Fitting a nanobody to a charged site on a DUF4440 protein

The site on this DUF4440 domain-containing protein from Gammaproteobacteria posed a problem of mixed chemistry. Basic and acidic side chains lay among aromatic and aliphatic ones, so a binder had to cover greasy surface without stranding nearby charges. Every binding effect described here is a prediction drawn from modeled structures, and nothing was measured.

Target: MKQLSEIRSNWHNSFLRGDVEILKDIEMPSFKAVNELGIECRDARYSTINKRVSDGRWFKSSVYASDVSLDILELGDTCIITGLGEIRSKDSTIRRIFFSEIWIKINEGWKINQIHTSNANI

Starting nanobody: QVQLVESGGGLVQAGGSLRLSCAASGRTFSNDPMGWFRQAPGKEREFVAVVNWDGTSTDYAHSVKGRFTISRDNAKNTVYLQMNSLKPEDTAVYYCAVERLLSGGQAKYYWGQGTQVTVSS

This is the structural model for those sequences.
């Protein structure tokens, strides 16, 4: 079973690439993304992501995610990860994001069930 | 705070040209797609044109292809719309927009106040 940090890194990279097949493998069926536009359920957002990727209106292929700081709270088979992250391109920070993530350990490994994000100033 | 300010609108005869500009302030948008939408009286706001971060990819509404050209100057945090061969049906308020992708995959739109374009016969 992979370490949570490796699975989490794969999840972040897959989102930035818009790889919905990998996202579906890591996200619980009940997964929700919460942001200032509201609450987005897992399957409803996949068609949006696919369309934006095919239209060339998704993130640049050169960007990546990096954690500035994080705090991990383990509660049995649940991990809550809270922190500040960045989306970067080369040596530049494009965005800073406060986040709270809920990860659940099941027989198949770690899965993400929720992310809540808000913009942070650079 | 983010502000988008359009300029360059006005009255022009059919067949004429106008160049719209939109200056963004409050933050840099060099890593977000920028675009133009328009709204004629009694109609819904409709997509006109969009340009990606570095200017290498553009898309246009079918009704304006070949007549309108979108471009951007990231050093000035500005997007442009060159409108040629204008027709009366191009009459609308033109809005500058920035698309910022969020964690769910949808985009938040930042809107300008709009600039009136009137094309007379």
């Amino acid at each position: 079973m992979k370490q949570l940090s490796e699975i989490r890194s794969n999840w972040h990279n897959s989102f930035l690439r818009g790889d919905v097949e990998i996202l579906k493998d890591i996200e619980m069926p009940s997964f929700k993304a919460v942001n200032e536009l509201g609450i987005e359920c897992r399957d409803a957002r996949y068609s949006t992501i696919n369309k934006r990727v095919s239209d060339g209106r998704w993130f640049k292929s050169s960007v990546y995610a990096s954690d500035v700081s994080l705090d991990i709270l383990e509660l049995g088979d649940t991990c809550i990860i809270t922190g500040l992250g960045e989306i970067r391109s080369k040596d530049s920070t494009i965005r800073r994001i406060f986040f709270s993530e809920i990860w659940i350990k099941i027989n198949e490994g770690w899965k993400i069930n929720q992310i809540h994000t808000s913009n942070a100033n650079i | 705070q983010v502000q988008l300010v359009e300029s360059g609108g006005g009255l022009v005869q059919a067949g004429g040209s106008l160049r719209l500009s939109c200056a963004a302030s409050g933050r840099t948008f060099s890593n977000d797609p920028m675009g133009w939408f328009r709204q004629a009286p009694g109609k819904e706001r409709e997509f006109v044109a969009v340009v990606n971060w570095d200017g290498t990819s553009t898309d246009y509404a079918h009704s304006v292809k070949g007549r309108f050209t979108i471009s951007r100057d990231n050093a000035k945090n500005t997007v442009y719309l060159q409108m040629n061969s204008l027709k009366p049906e191009d009459t609308a308020v033109y809005y500058c927009a920035v698309e910022r992708l969020l964690s769910g995959g949808q985009a938040k739109y930042y809107w300008g106040q709009g600039t009136q374009v009137t094309v007379s016969s």

Numbering runs sequentially along each chain, with no antibody scheme. CDR3 supplied most of the starting interface, helped by CDR1 and CDR2. Each mutant was made from, and compared with, the best design so far, called the parent.

The predicted effect of L101R was strongly negative. In CDR3, Leu101 had rested against the target's Arg52, Trp58 and Phe59, with a backbone hydrogen bond to its Arg95. The mutant could not be placed with confidence, plausibly because it brought a positive charge into a hydrophobic spot flanked by arginines.

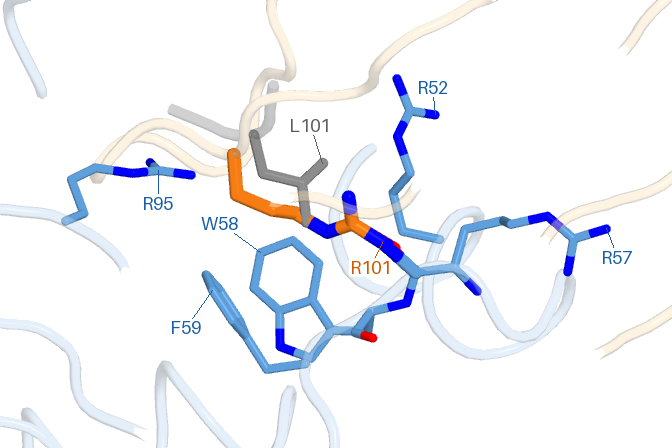
L101R near target Arg52, Trp58, Phe59 and Arg95, with the old side chain gray, the new one orange and target residues blue. These views use one predicted model apiece and draw its polar contacts as dashes; the discussion ignores those that don't recur across predictions.

L101G also scored far below the parent and gave no reliable binding mode. Glycine adds neither charge nor bulk, which suggested that the leucine's packing on the target's aromatic pair was itself needed, although a floppier loop may have contributed.

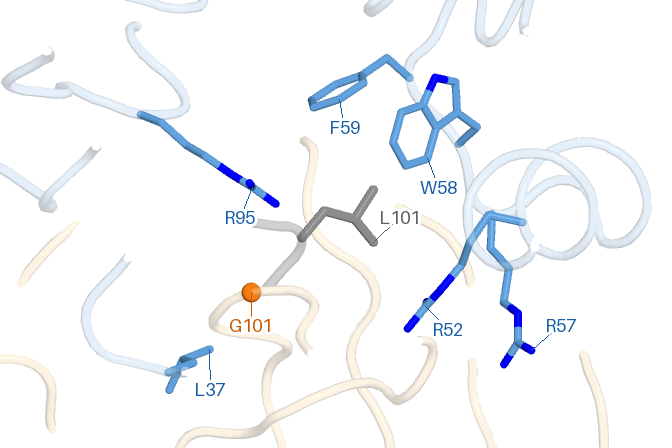
L101G beside target Arg52, Trp58, Phe59 and Arg95.

L102F/G104Y was predicted to be very harmful. Leu102 had lain over the target's Asn35, Glu36 and Leu37, while the backbone of Gly104 bonded to its Arg45. With two rings added to CDR3, the complex became uncertain. Crowding was a possible cause, but neither replacement was tested alone.

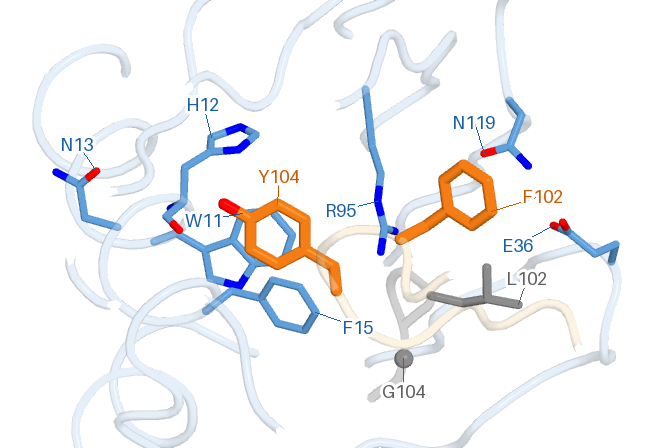
L102F/G104Y laid onto the parent's pose, with target Trp11, His12, Phe15, Glu36 and Asn119.

L102Y scored about level with the parent and was not kept. Tyrosine retained the leucine's packing and added hydrogen bonds to the target's Glu36 and Asn119. Nearby contacts shifted, however, and Leu101 lost its backbone bond to target Arg95, so gains and losses may have canceled. Since an aromatic ring fitted here, Tyr104 became the likelier culprit in the preceding pair.

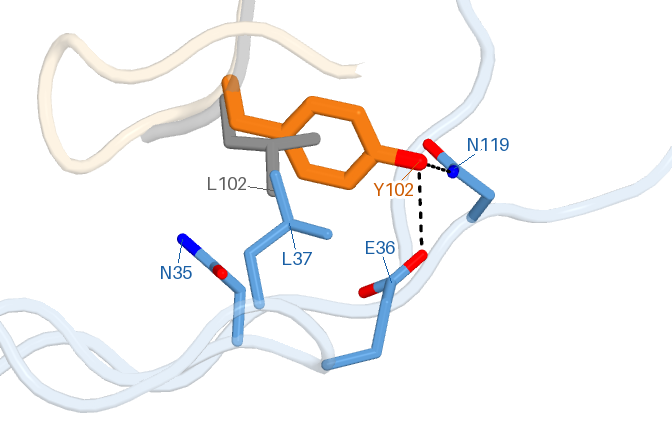
L102Y with target Asn35, Glu36, Leu37 and Asn119.

For S57R, in CDR2, the predicted effect was positive. The serine had made no lasting contact, whereas the arginine reached the target's Asp55 and Gly56 and hydrogen-bonded to the backbone of its Ser54. The end of a helix often exposes carbonyl oxygens, which may explain why a cation suited this edge of an otherwise basic site. This mutant became the parent.

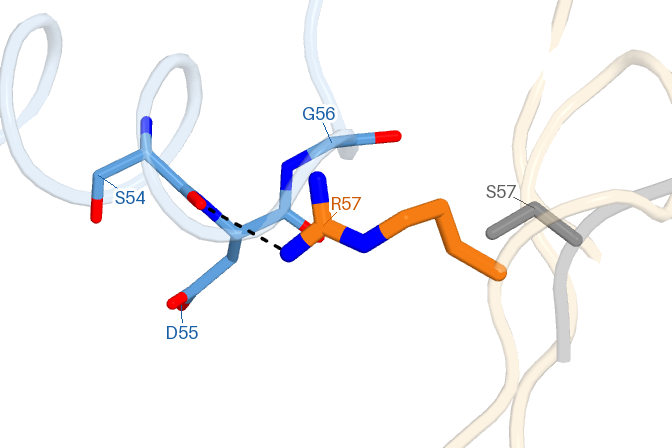
S57R with target Ser54, Asp55 and Gly56.

E99Q/L101D scored far below the new parent, with no dependable pose. In CDR3, Glu99 had formed salt bridges with the target's Arg52 and Arg57, which neutral glutamine cannot do. Aspartate at 101 meanwhile put a charge where leucine had met the aromatic pair. Either change could have been enough.

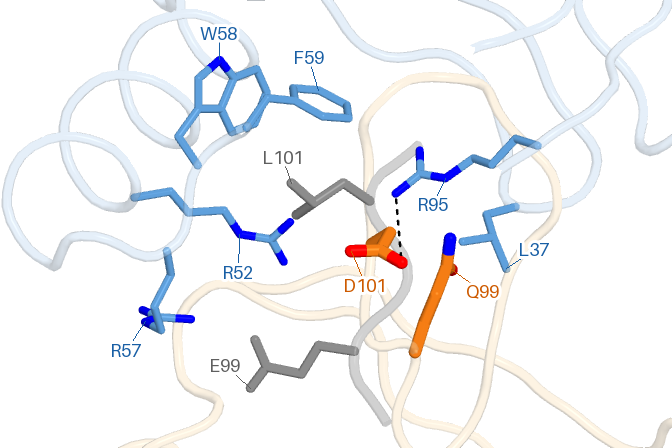
E99Q/L101D near target Arg52, Arg57, Trp58 and Phe59.

The predicted effect of L101Y/G104K was sharply negative, and the binding mode again could not be settled. Tyrosine is larger and flatter than the leucine it displaced. Gly104 had only grazed the target's Ala33, Asn35, Glu40 and Arg45, and a lysine there may have lacked room or been repelled by that arginine. The two effects could not be separated.

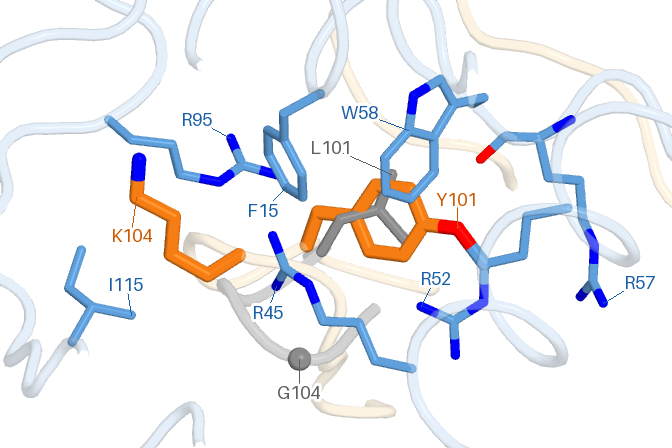
L101Y/G104K among target Phe15, Arg45, Arg52, Trp58 and Arg95.

L101I was predicted to be helpful and was carried forward. Isoleucine preserved the packing on target Trp58 and Phe59 and the backbone bond to Arg95. It gave up the contact with target Arg52, as did the backbone of the binder's Gly105, so the contacts did not explain the gain. Perhaps the beta-branched side chain steadied the loop while remaining hydrophobic and similar in size.

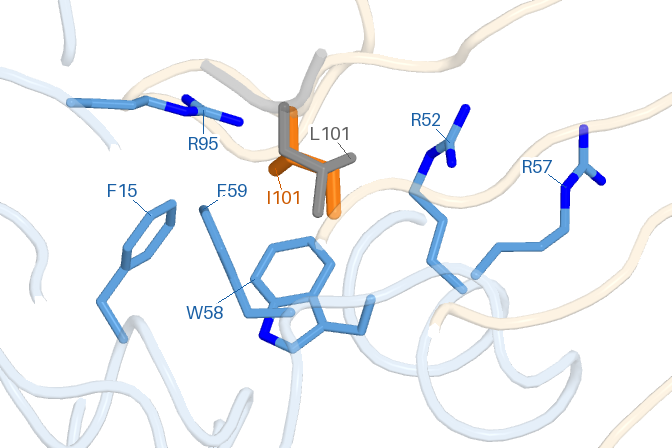
L101I with target Arg52, Trp58, Phe59 and Arg95.

N31Y/P33E, in CDR1, scored far below the parent. Tyr31 leaned on target Ile94 as asparagine had, and Glu33 turned the proline's packing on target Arg57 into a salt bridge. The binder's Asp54 also gained a bridge to target Lys60. However, its Val50 lost contact with target Arg57, and its own Arg57 lost the bond to target Ser54. Disturbing CDR2 may have cost more than the new ion pairs returned.

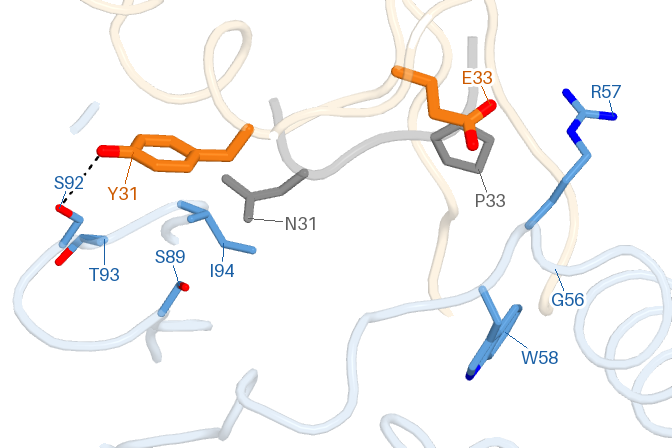
N31Y/P33E with target Gly56, Arg57, Ser89 and Ile94.

N31D/G104K was predicted to be severely harmful and yielded no convincing complex. Asn31 had rested on target Ile94, while Gly104 had sat close to target Phe15, Arg45 and Ile49. Lys104 had now appeared in two very poor mutants, which cast suspicion on it without isolating it.

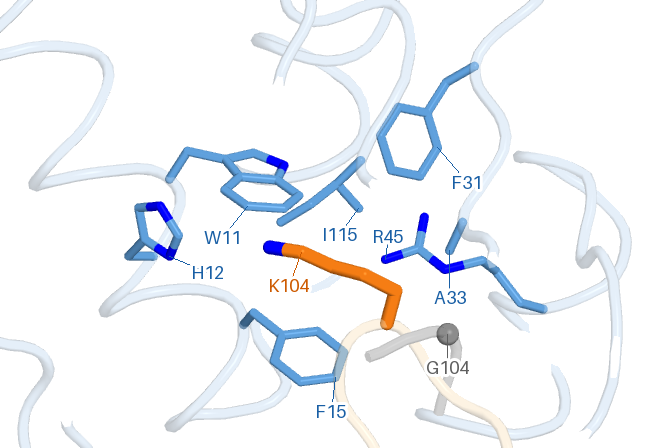
G104K laid onto the parent's pose, with target Trp11, His12, Phe15, Ala33 and Arg45.

L102I scored below the parent. Isoleucine still touched the target's Asn35 and Leu37 but no longer its Glu36, and a new bond from the binder's Gln106 to target Asn35 did not compensate. Leucine and tyrosine, which branch farther from the backbone, had both reached Glu36, so the swap that helped at 101 apparently gave the wrong shape here.

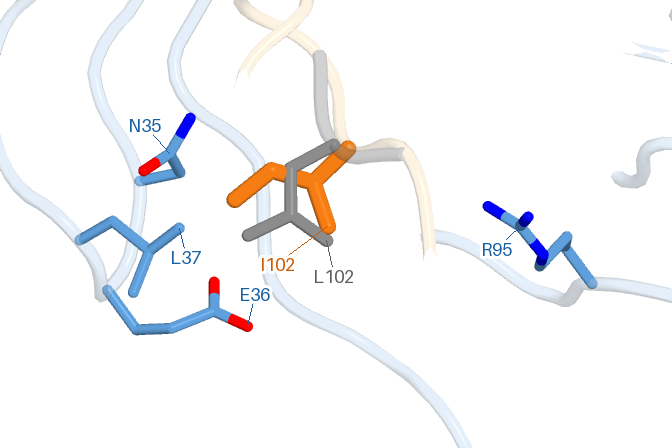
L102I against target Asn35, Glu36 and Leu37.

The predicted effect of A107E, in CDR3, was negative. Alanine had only brushed the target's Leu37 and Arg52, and glutamate made a salt bridge with that arginine. Several hydrogen bonds appeared elsewhere, but the binder's Asp32 lost its bridge to target Arg95 and Gln106 its packing on target Glu40. The contacts gave no clear reason, though the new acid may have competed with the binder's Glu99 for Arg52.

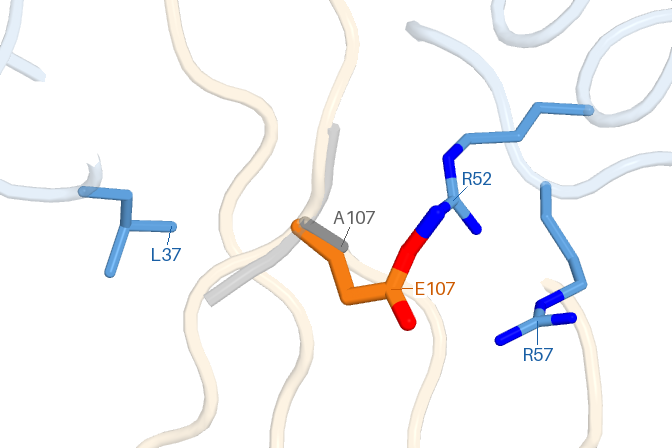
A107E near target Leu37, Arg52 and Arg57.

R100P/I101L scored far below the parent and could not be positioned reliably. Arg100 had lain against target Arg95 despite their like charges. Restoring Leu101 merely recreated the previous parent, which had a credible pose, so the collapse pointed to Pro100. Proline probably constrained the backbone just where residue 101 had to bond to target Arg95.

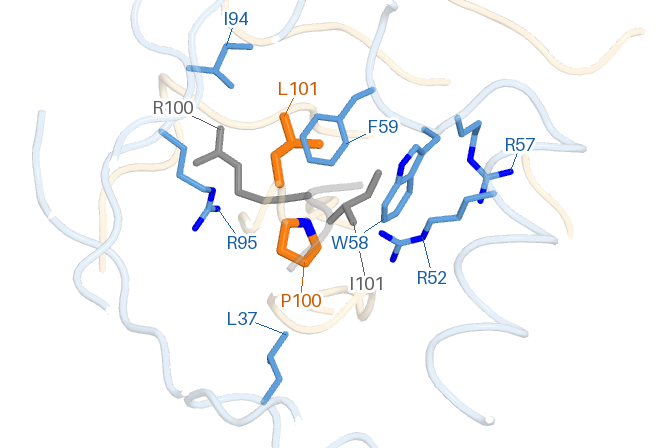
R100P/I101L with target Trp58, Phe59, Ile94 and Arg95.

N31S/G105W was predicted to be very harmful. The shorter Ser31 largely lost the packing on target Ile94. In CDR3, tryptophan replaced the glycine's faint contacts with packing on target Glu40, Arg45 and Thr48 and a hydrogen bond to Glu40, from which the binder's Gln106 withdrew. The weakened CDR1 contact or strain from the large ring could have been responsible.

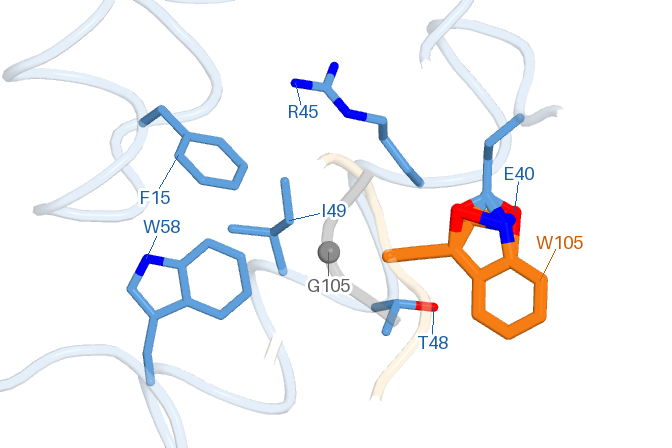
G105W among target Phe15, Glu40, Arg45, Thr48 and Ile49.

P33N/R100L scored far above the parent and took its place. Asn33 kept the proline's packing on target Arg57 and added a hydrogen bond to its backbone. Leu100 removed the positive charge beside target Arg95 and packed on target Ile122, as did the binder's Tyr110. Asn31 gained a bond to target Ser89, while Asp32 lost its bridge to target Arg95. Relieved repulsion, hydrophobic packing and the backbone bond could all have helped, and neither replacement could be credited alone.

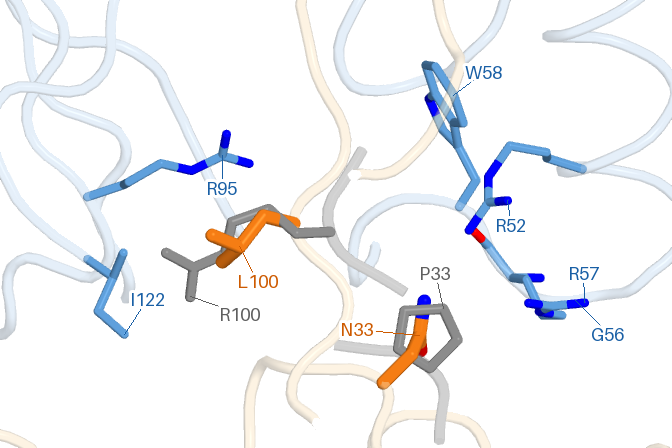
P33N/R100L with target Arg57, Arg95 and Ile122.

N31D was predicted to be harmless but no improvement, and the parent stayed. Aspartate kept the asparagine's contacts with target Ser89 and Ile94 and turned its hydrogen bond with target Lys60 into a salt bridge. Such exposed ion pairs often barely repay the cost of shedding water. Although the background had changed, this tolerance added to the case against Lys104 in N31D/G104K.

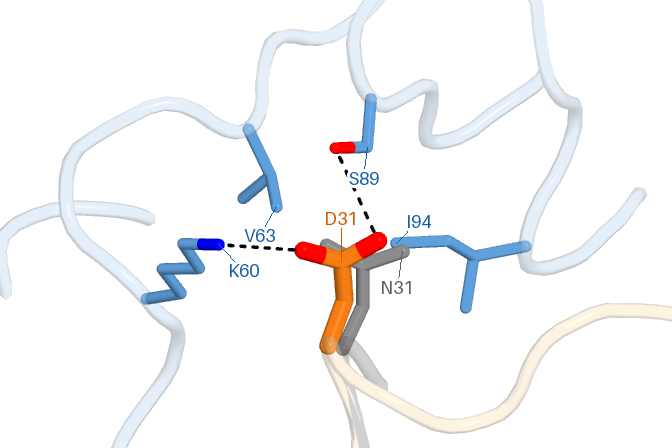
N31D with target Lys60, Ser89 and Ile94.

The best design carried P33N/S57R/R100L/L101I. It scored far above the starting nanobody, and its interface was modeled with confidence.

Final nanobody: QVQLVESGGGLVQAGGSLRLSCAASGRTFSNDNMGWFRQAPGKEREFVAVVNWDGTRTDYAHSVKGRFTISRDNAKNTVYLQMNSLKPEDTAVYYCAVELILSGGQAKYYWGQGTQVTVSS

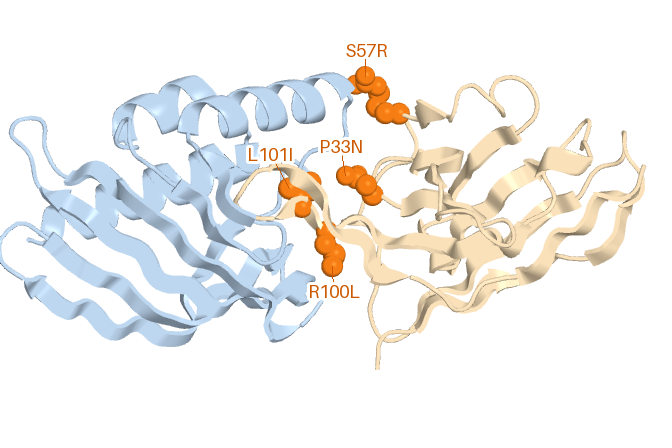
The final complex, with the target pale blue, the binder pale orange and the side chains that differ from the start as orange spheres.

The predictions favored an interface centered on CDR3, with a medium-sized aliphatic residue at 101, preferably isoleucine, against target Trp58 and Phe59. Position 102 needed the reach of leucine or tyrosine to cover target Asn35, Glu36 and Leu37. The best design also retained Glu99 between target Arg52 and Arg57, and Ser103 bonded to target Asn35 and Thr117. Around this core, the models preferred arginine at 57 facing the target's helix end, and the combination of Asn33 at the backbone of target Arg57 with Leu100 on target Ile122. Either asparagine or aspartate served at 31.

The predictions argued against arginine or glycine at 101, proline at 100 and isoleucine at 102. Large side chains in place of Gly104 or Gly105 also looked risky, though they were only tested in pairs. Adding acids simply because the site was basic did not pay, since no mutant that introduced one scored above its parent.